# A Nanobody Against a Myb-Like Domain: Mutations and Their Predicted Effects

The target is a Myb-like domain-containing protein from Pentapetalae.

Target sequence: MKNSQRTGVRQYNKSEFPRLRWTPELHDHFVEVVERLGGKYRATPKRILQMMSVKGLKISHVKSHLQANSKE

Starting design, a nanobody numbered sequentially along the chain: QVQLQESGGGLVQAGGSLRLSCTTSGLTSSILTVSWFRQAPGEEREFVGAINAGTGITDYADSVKGRFTISRDNAKNTFYLQMNSLKTEDTAVYYCAALARKPGSRYGVKSYWGQGTQVTVSS

Modelled complex:
Amino acid sequence: MKNSQRTGVRQYNKSEFPRLRWTPELHDHFVEVVERLGGKYRATPKRILQMMSVKGLKISHVKSHLQANSKE
Amino acid sequence: QVQLQESGGGLVQAGGSLRLSCTTSGLTSSILTVSWFRQAPGEEREFVGAINAGTGITDYADSVKGRFTISRDNAKNTFYLQMNSLKTEDTAVYYCAALARKPGSRYGVKSYWGQGTQVTVSS
């Protein structure tokens, strides 16, 4: 029982719903989509989410990740 | 793996229209996104628009919004860029690009590019 795992992009370590985490492959997918949408100044979280087609990915996950990867 | 070939480029008068085609072959069911880019001489490559191959959701650069439309012909694995109200500023080599799922990967993707097709808009 791991109730602390219900927040953010996380995959549960059980058979129900695997927790989503930013693996290198998922991150690379994100980077490719950002570039395909015209770069970070144009690639809003909504646009990125719409183009990634990843099950379990939410706009909050994308927004947080974009902010973390956009710092200077 | 996916192969892309652009066609339909050429010379057109300002105010005119032109339709580009991006013909896809190979493992086309793995395609997630198709994008169009353009590059004028001495300029960096510029995003034009994109389409999610599954949902059909599109997005466009502000400079072409309302004039360009991306669509797909699923029966022939062809994506189109319809360009209307063309301006001399639209002169460029146009590229289509696909982002596709790697076989056996949950999240892995690979990019594929066409060779480009020249569009020249004369005044």
């Amino acid at each position: 029982m791991k109730n602390s795992q219900r927040t953010g992009v996380r995959q549960y370590n059980k058979s129900e719903f695997p927790r989503l985490r930013w693996t290198p492959e998922l991150h690379d997918h994100f980077v490719e989509v950002v570039e395909r949408l015209g770069g970070k100044y144009r690639a809003t979280p909504k646009r990125i989410l719409q183009m990634m087609s990843v099950k379990g990915l939410k706009i909050s996950h994308v927004k947080s990740h974009l902010q973390a990867n956009s710092k200077e | 793996q996916v192969q892309l070939q652009e066609s339909g480029g050429g010379l057109v008068q300002a105010g005119g229209s032109l339709r580009l085609s991006c013909t896809t072959s190979g493992l086309t069911s793995s395609i997630l996104t198709v994008s169009w880019f353009r590059q004028a001489p001495g300029e960096e490559r510029e995003f034009v628009g994109a389409i999610n191959a599954g949902t059909g959701i599109t997005d466009y650069a502000d400079s072409v919004k309302g004039r360009f439309t991306i669509s797909r012909d699923n029966a022939k694995n062809t994506f189109y860029l319809q360009m209307n109200s063309l301006k001399t500023e639209d002169t460029a080599v146009y590229y289509c690009a696909a982002l596709a799922r790697k076989p056996g990967s949950r999240y892995g993707v690979k990019s594929y590019w066409g060779q480009g097709t020249q569009v020249t808009v004369s005044s």

Every structure here is a computed model, and every verdict on binding is drawn from such models; nothing has been measured in a laboratory.

## 1. Candidate S35W with D59Y

Q: The starting design is the first parent. Ser35 in CDR1 becomes Trp, and Asp59 in CDR2 becomes Tyr. How does the pair of mutations compare with the parent?

A: The candidate carrying S35W and D59Y ranks far worse, so the parent is kept. In the parent, Ser35 makes only slight contact with the target's Arg36, while Asp59 forms a salt bridge with the target's Arg42 and Arg47 and also packs against Arg47. The model finds no reliable placement for the double mutant, so its new contacts cannot be read. Tyr carries no negative charge to offer the two arginines, which probably hurts, but the pair does not show how much each mutation contributes.

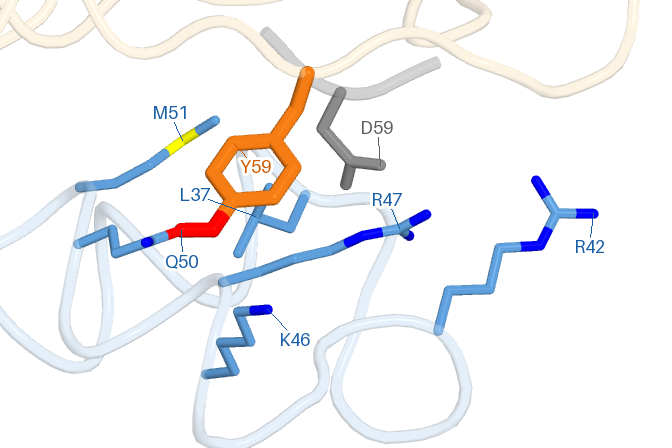
D59Y in close-up, with the old side chain in gray, the new one in orange and target residues including Arg42, Arg47 and Met51 in blue. Here and below, any dashes link polar atoms that lie close in one sampled model; only those that persist from model to model count as bonds in the text.

## 2. Candidate S35R

Q: Ser35 in CDR1 changes again, this time alone and to Arg. What does a long, positively charged side chain do here?

A: S35R is far less likely to bind, by the model, and the parent stays in place. Ser35 only grazes the target's Arg36 in the parent. For the variant, no dependable arrangement of the two proteins emerges. A likely reason is charge: the mutation places a positive side chain close to an arginine that is already positive.

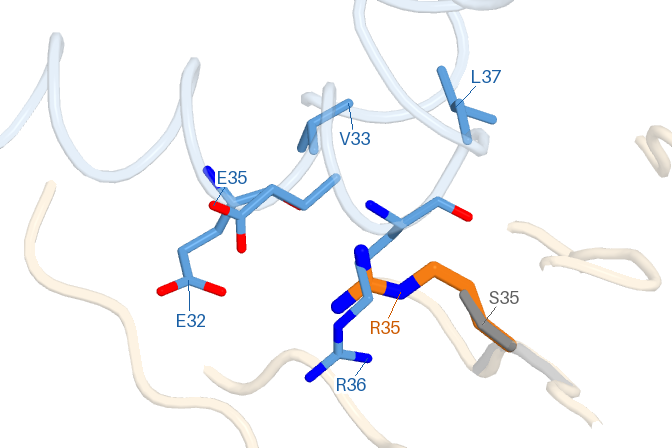
S35R laid onto the earlier design's pose, with target residues including Glu32, Arg36 and Leu37.

## 3. Candidate V109Q

Q: Val109 sits in CDR3. What happens when this apolar residue becomes the polar, uncharged Gln?

A: V109Q is expected to be a much weaker binder than the parent, which remains the reference. The parent's Val109 packs against two residues on a target helix, His29 and Glu32. The variant's interface is not predicted with any certainty, so the fate of that packing is unknown. Gln is longer and more polar than Val, and may fill the same space less comfortably.

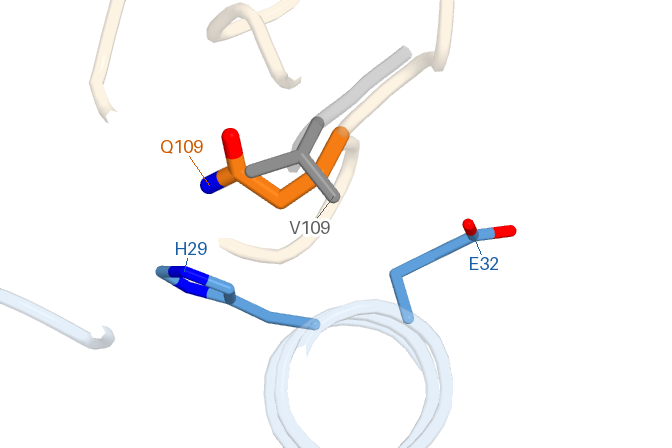
V109Q laid onto the earlier design's pose, beside the target's His29 and Glu32.

## 4. Candidate T58Y

Q: Thr58 lies in CDR2. Could a large aromatic side chain, Tyr, improve on it?

A: Against the parent, T58Y underperforms by a wide margin in silico and is not carried forward. The parent's Thr58 has only a marginal contact with the target's Met51. With Tyr in its place, the model no longer commits to a binding arrangement. The extra bulk may be hard to accommodate, although so small an original contact does not itself account for so large a drop.

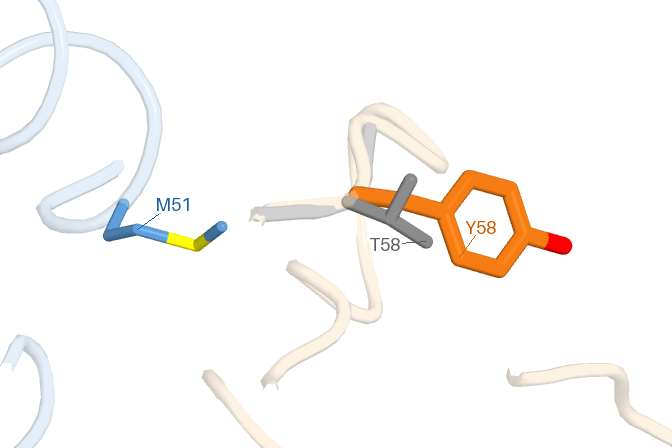
T58Y laid onto the earlier design's pose, with the target's Met51.

## 5. Candidate A50Y

Q: Ala50, also in CDR2, has one of the smallest side chains available. What is the effect of replacing it with Tyr?

A: The A50Y candidate ranks worse, though its deficit is not among the largest kind, and the parent is retained. Ala50 lightly touches the target's Leu37 and Met51. The model of the variant is too uncertain to say what Tyr50 touches. Size offers a plausible explanation: Tyr is far larger than Ala, and a position that suits a small residue may not have room for it.

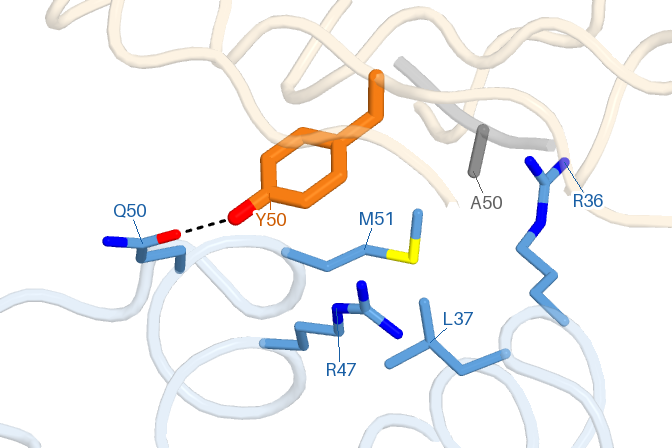
A50Y in close-up, with target residues including Arg36, Leu37, Gln50 and Met51.

## 6. Candidate L99D

Q: Leu99 is an apolar residue in CDR3. What if it becomes the negatively charged Asp?

A: L99D is far inferior to the parent by the score, and the parent does not change. Leu99 packs against the target's Glu32 in the parent. No trustworthy pose is available for the variant. The probable problem is electrostatic: Asp brings a negative charge to a spot beside a glutamate and gives up the apolar surface of Leu.

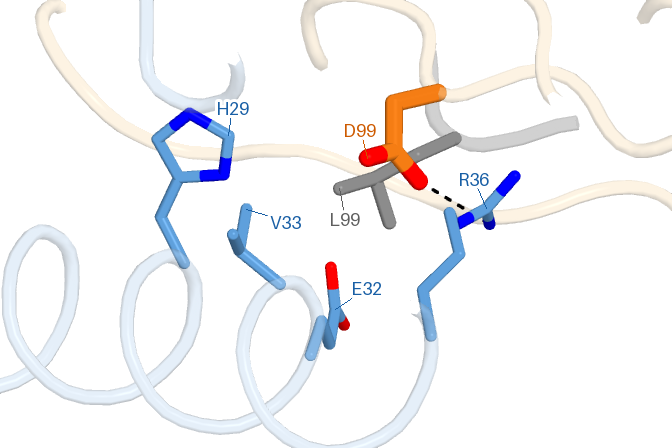
L99D in close-up, with the target's His29, Glu32, Val33 and Arg36.

## 7. Candidate D59W

Q: Asp59 in CDR2 is mutated by itself, to Trp. Does a large aromatic residue serve in its place?

A: By the model, D59W is much less likely to bind, so Asp59 stays in the parent. That residue forms a salt bridge with the target's Arg42 and Arg47 and packs on Arg47. The variant has no settled interface to compare with this. Trp can offer surface but not a negative charge, and the missing charge probably matters between two arginines. Unlike the first candidate, this one tests position 59 without another mutation.

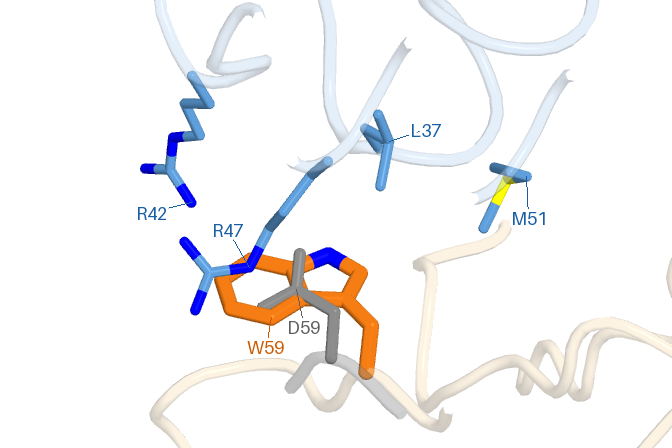
D59W in close-up, with the target's Leu37, Arg42, Arg47 and Met51.

## 8. Candidate L32F with Y107S

Q: Two mutations arrive together: Leu32 in CDR1 becomes Phe, and Tyr107 in CDR3 becomes Ser. What is the combined result?

A: Together, L32F and Y107S rank far worse than the parent, and neither is kept. Leu32 has only a faint contact with the target's His29, whereas Tyr107 packs on the target's Glu25, Leu26 and Val54. The model cannot place the variant with confidence. Ser is much smaller than Tyr and can cover less of that surface, which may contribute, but the two effects are not separated here.

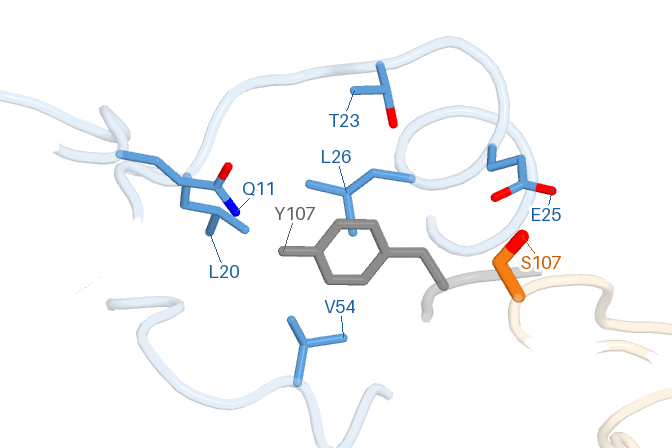
Y107S laid onto the earlier design's pose, with target residues including Glu25, Leu26 and Val54.

## 9. Candidate V109Y

Q: Val109 in CDR3 is changed once more, now to the large aromatic Tyr. Does extra surface help at this position?

A: V109Y is expected to be a weaker binder than the parent, which carries on unchanged. The parent's Val109 packs on the target's His29 and Glu32. What Tyr109 would do instead is not resolved by the model. Tyr is bulkier than Val and adds a polar hydroxyl, so a compact apolar side chain may simply fit better here. The poor showing of Gln at the same position is consistent with that idea.

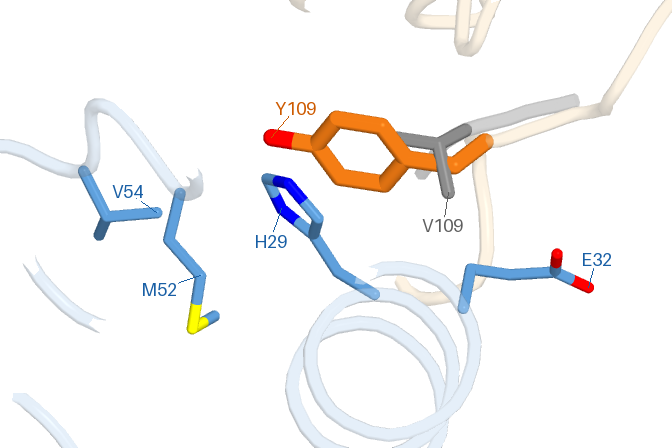
V109Y laid onto the earlier design's pose, with the target's His29, Glu32, Met52 and Val54.

## 10. Candidate A97Q with Y107W

Q: Both mutations fall in CDR3: Ala97 becomes Gln, and Tyr107 becomes Trp. How does the pair fare?

A: The candidate with A97Q and Y107W underperforms in silico, and the parent is unaltered. Ala97 bonds to the target's Arg36 through its own backbone, so changing its side chain does not directly remove the bonding group. Tyr107 packs on Glu25, Leu26 and Val54 of the target. The variant lacks a dependable pose. Both new side chains are larger than the old ones and could disturb the loop, but the result cannot be assigned to either.

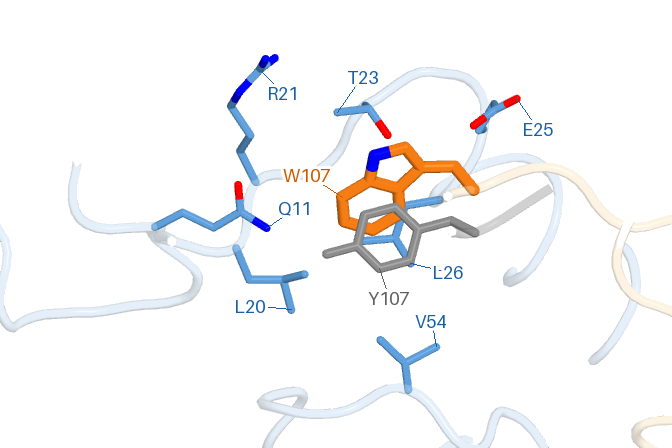
Y107W laid onto the earlier design's pose, with target residues including Glu25, Leu26 and Val54.

## 11. Candidate Y107F

Q: Tyr107 in CDR3 becomes Phe, which keeps the aromatic ring and loses only the hydroxyl. Is so small a change tolerated?

A: Y107F ranks far worse than the parent and is dropped. In the parent, Tyr107 packs on the target's Glu25, Leu26 and Val54, and a Phe might be thought able to do much the same. Yet the model offers no firm pose for it. The listed contacts show no hydrogen bond from the hydroxyl to the target, so they do not explain the size of this loss.

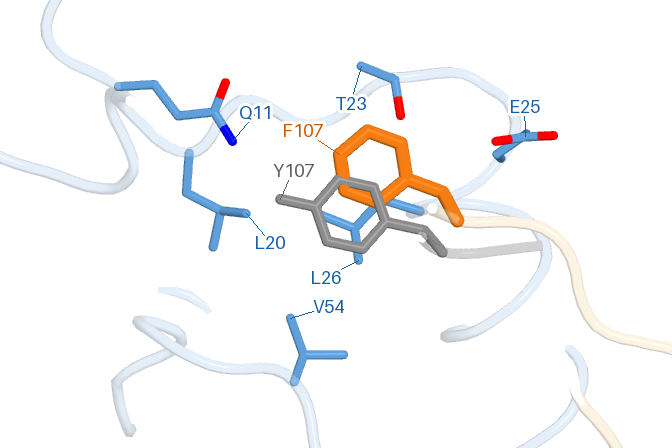
Y107F laid onto the earlier design's pose, with target residues including Glu25, Leu26 and Val54.

## 12. Candidate S35G

Q: Ser35 in CDR1 becomes Gly, which removes the side chain altogether. What follows?

A: The score places S35G far below the parent, so Ser35 remains. Its contact with the target's Arg36 is slight in the parent, and the variant's own contacts are too uncertain to interpret. Gly has no hydroxyl and gives a chain more freedom, either of which might matter, but the weak contact on record does not explain so large a fall.

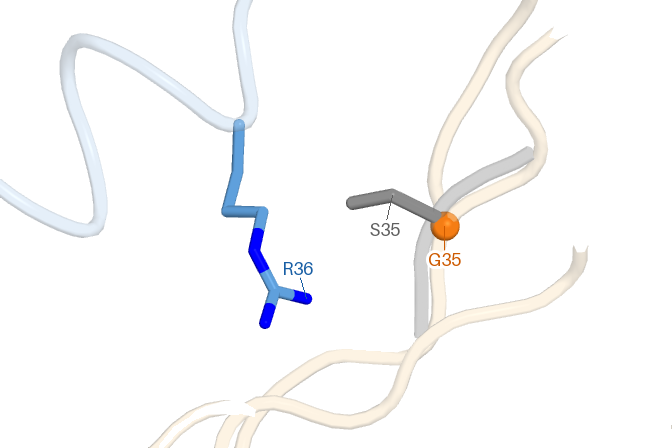
S35G laid onto the earlier design's pose, beside the target's Arg36.

## 13. Candidate S111D

Q: Ser111 in CDR3 becomes Asp, a change from a neutral side chain to a negative one. How does the candidate compare?

A: S111D is superior to the parent by the score and becomes the new parent. Ser111 hydrogen-bonds to the target's Glu32 and Arg36. Asp111 instead forms a salt bridge with Arg36, while its negative charge lies close to that of Glu32. The likely reading is that the attraction to Arg36 outweighs the repulsion from Glu32, leaving a gain with a built-in compromise.

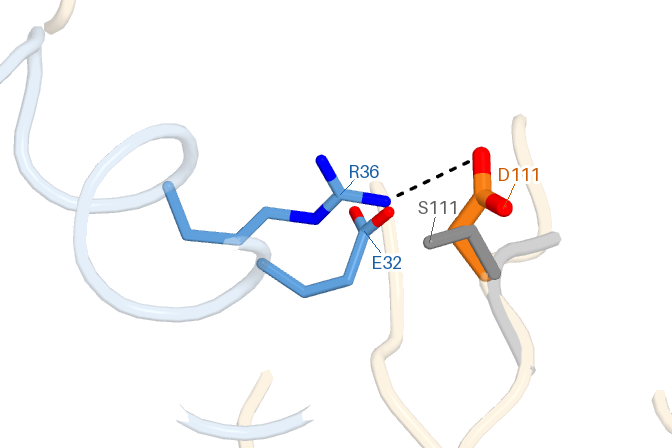
S111D in close-up, between the target's Glu32 and Arg36.

## 14. Candidate Y107V

Q: With Asp111 now in the parent, Tyr107 in CDR3 becomes Val. Can a smaller apolar residue take over from the aromatic one?

A: Y107V on its own is expected to be a far weaker binder, and the parent keeps Tyr107. That residue packs on the target's Glu25, Leu26 and Val54. The model reaches no clear arrangement for the variant. Val has less surface than Tyr to lay against those residues, which may be part of the reason.

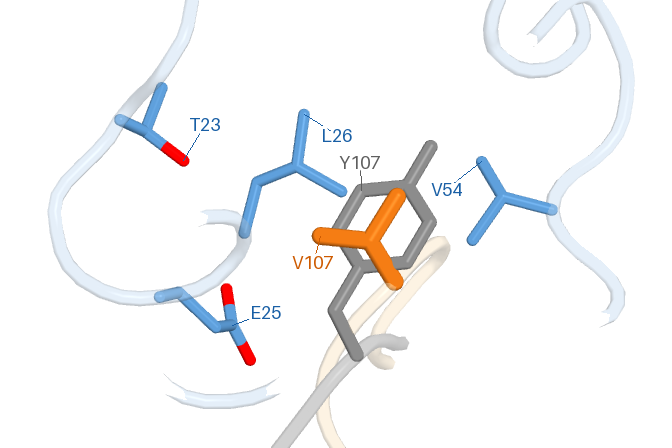
Y107V in close-up, with the target's Thr23, Glu25, Leu26 and Val54.

## 15. Candidate T33V with Y107V

Q: The parent is the same as for the previous candidate, and Y107V returns. This time Thr33 in CDR1 also becomes Val. Does the companion mutation matter?

A: This pair outperforms the parent in silico, and both mutations are carried forward. Thr33 uses its side chain to hydrogen-bond to the backbone of the target's Met51; Val33 gives that up and packs on Met51 instead. Val107 packs on Glu25 and Leu26, and its backbone gains a hydrogen bond to His29. Since Y107V alone fares badly in this same parent, adding T33V makes the difference, perhaps because an apolar Val suits the apolar Met51. T33V alone is untested, so its separate value stays open.

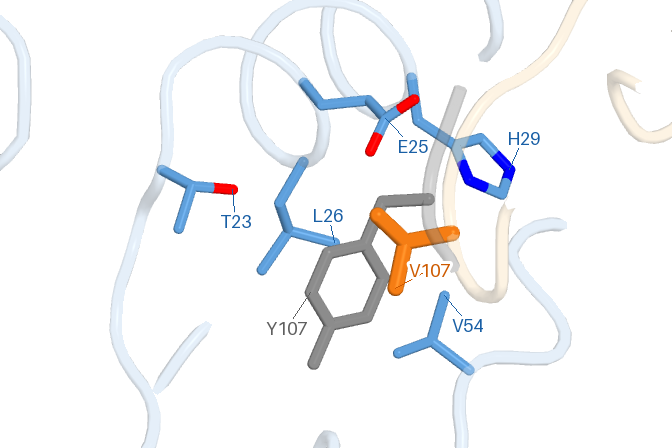
Y107V in close-up, with target residues including Glu25, Leu26, His29 and Val54.

## 16. Candidate D111T

Q: Position 111 in CDR3 changes again, from the parent's Asp to Thr. What does the loss of the negative charge do?

A: D111T ranks better than its parent and replaces it. The salt bridge from Asp111 to the target's Arg36 goes, and so does the like charge beside Glu32. Thr111 hydrogen-bonds to both residues and packs on Arg36. There are costs elsewhere: Ser105 no longer hydrogen-bonds to Glu25, and Val107 loses its packing on Leu26 and its backbone bond to His29. Relief from the repulsion near Glu32 probably helps to offset them.

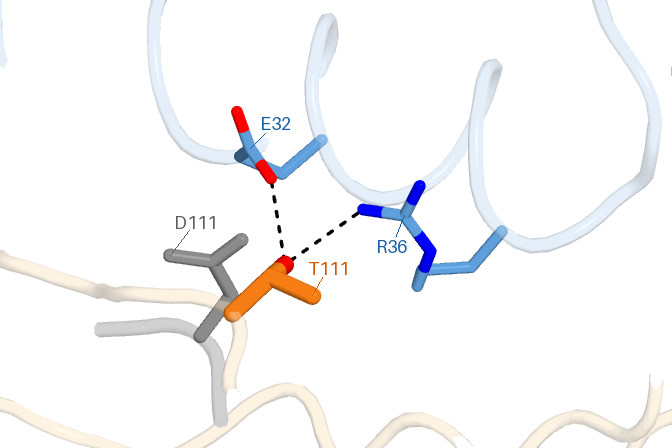
D111T in close-up, with the target's Glu32 and Arg36.

## 17. Candidate G54L

Q: Gly54 in CDR2 becomes Leu, which adds an apolar side chain where there was none. Does this create a useful contact?

A: The score hardly separates G54L from the parent, and the parent is retained. Gly54 has no lasting contact with the target, and Leu54 gains only a light touch on Ser53. An apolar side chain has little to gain from a small polar one, which fits the flat result.

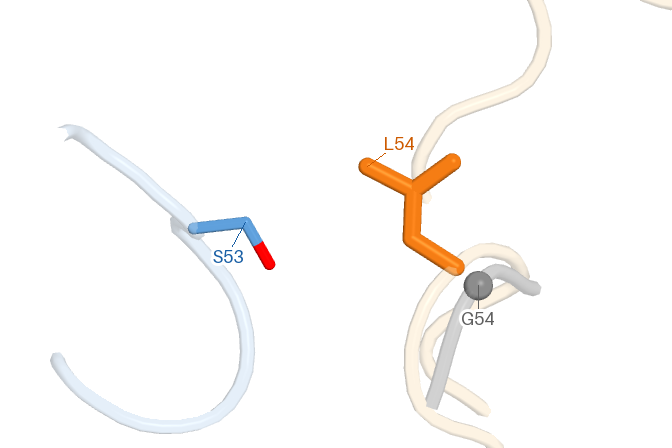
G54L in close-up, beside the target's Ser53.

## 18. Candidate A50Q

Q: Ala50 in CDR2 is revisited, with Gln as the replacement. Does a polar side chain do any better than the Tyr tried earlier?

A: A50Q is far less likely to bind than the parent, by the model, and Ala50 is kept. In this parent, Ala50 lightly touches the target's Arg36, Leu37 and Met51. The variant's pose is not defined well enough to compare. Gln, like Tyr, is much larger than Ala, so limited space is a reasonable inference for both.

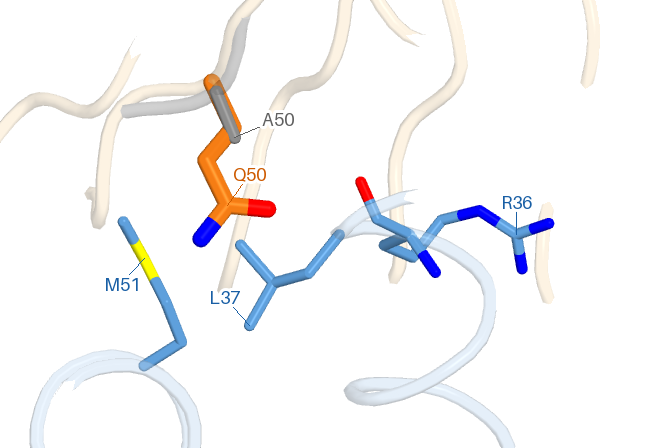
A50Q laid onto the earlier design's pose, with the target's Arg36, Leu37 and Met51.

## 19. Candidate S35G with V109A

Q: Ser35 in CDR1 becomes Gly, and Val109 in CDR3 becomes Ala. Both side chains are trimmed at once. What is the outcome?

A: The candidate with S35G and V109A is far inferior by the score, and the parent stands. In this parent, Ser35 has a fuller role than in the starting design: its side chain hydrogen-bonds to the backbone of the target's Arg36, and it packs on that residue. Val109 packs on His29 and Glu32. The model is unsure how the variant would sit. Gly cannot make the side-chain bond and Ala offers less apolar surface, but the shares of the two mutations remain unknown.

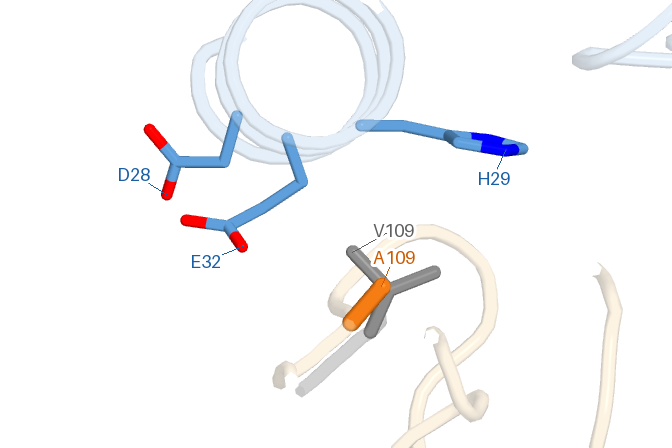
V109A laid onto the earlier design's pose, with the target's Asp28, His29 and Glu32.

## The best design

The overall best is the parent left standing after the last candidate. It differs from the starting design by T33V, Y107V and S111T, and it ranks far better than that design in silico.

Final design: QVQLQESGGGLVQAGGSLRLSCTTSGLTSSILVVSWFRQAPGEEREFVGAINAGTGITDYADSVKGRFTISRDNAKNTFYLQMNSLKTEDTAVYYCAALARKPGSRVGVKTYWGQGTQVTVSS

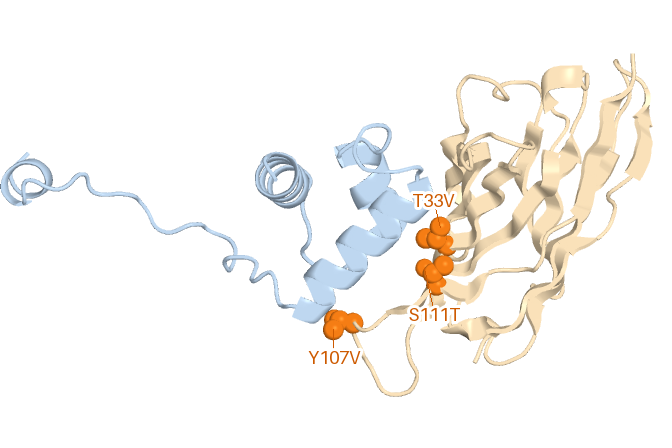
The whole final complex, with the target in pale blue, the binder in pale orange and the side chains that differ from the start as orange spheres.

## What this target wants from a binder

The predictions favor a binder built around the target's Arg36. In the final model, Phe37, Phe47, Ser35, Leu99 and Thr111 of the binder all pack on it, and Ser35 and Thr111 also hydrogen-bond to it. Position 35 appears to want a small polar residue: Arg and Gly alone rank far worse, and Trp fails in a pair. At position 111, Asp improves on Ser, and Thr improves on Asp, which suggests a neutral hydrogen-bonding side chain that can also pack. Ser and Thr are never compared directly in the same parent.

Near Glu32, the models favor apolar residues and disfavor added negative charge. Leu99 is best left uncharged, judging by Asp. Val109 seems to suit a compact apolar side chain, since Gln and Tyr both rank worse; the evidence against Ala is tied to S35G.

Arg42 and Arg47 call for a negative partner, and Asp59 supplies it. Trp there ranks far worse by itself, and Tyr does so alongside S35W.

Toward Met51, Val33 is favored together with Val107. Position 107 depends on its surroundings: Phe or Val alone falls far behind Tyr, yet Val succeeds once Val33 is present. Ser and Trp at 107 are tested only in pairs, so their own effects are uncertain.

In CDR2, the predictions favor keeping Ala50 small and avoiding Tyr at position 58. Leu at position 54 brings no clear gain. Asn52, which bonds to Gln50 and Ser53, and Ile57, which packs on Gln50, belong to the final interface too, but neither is varied, so what else those positions might accept is unknown.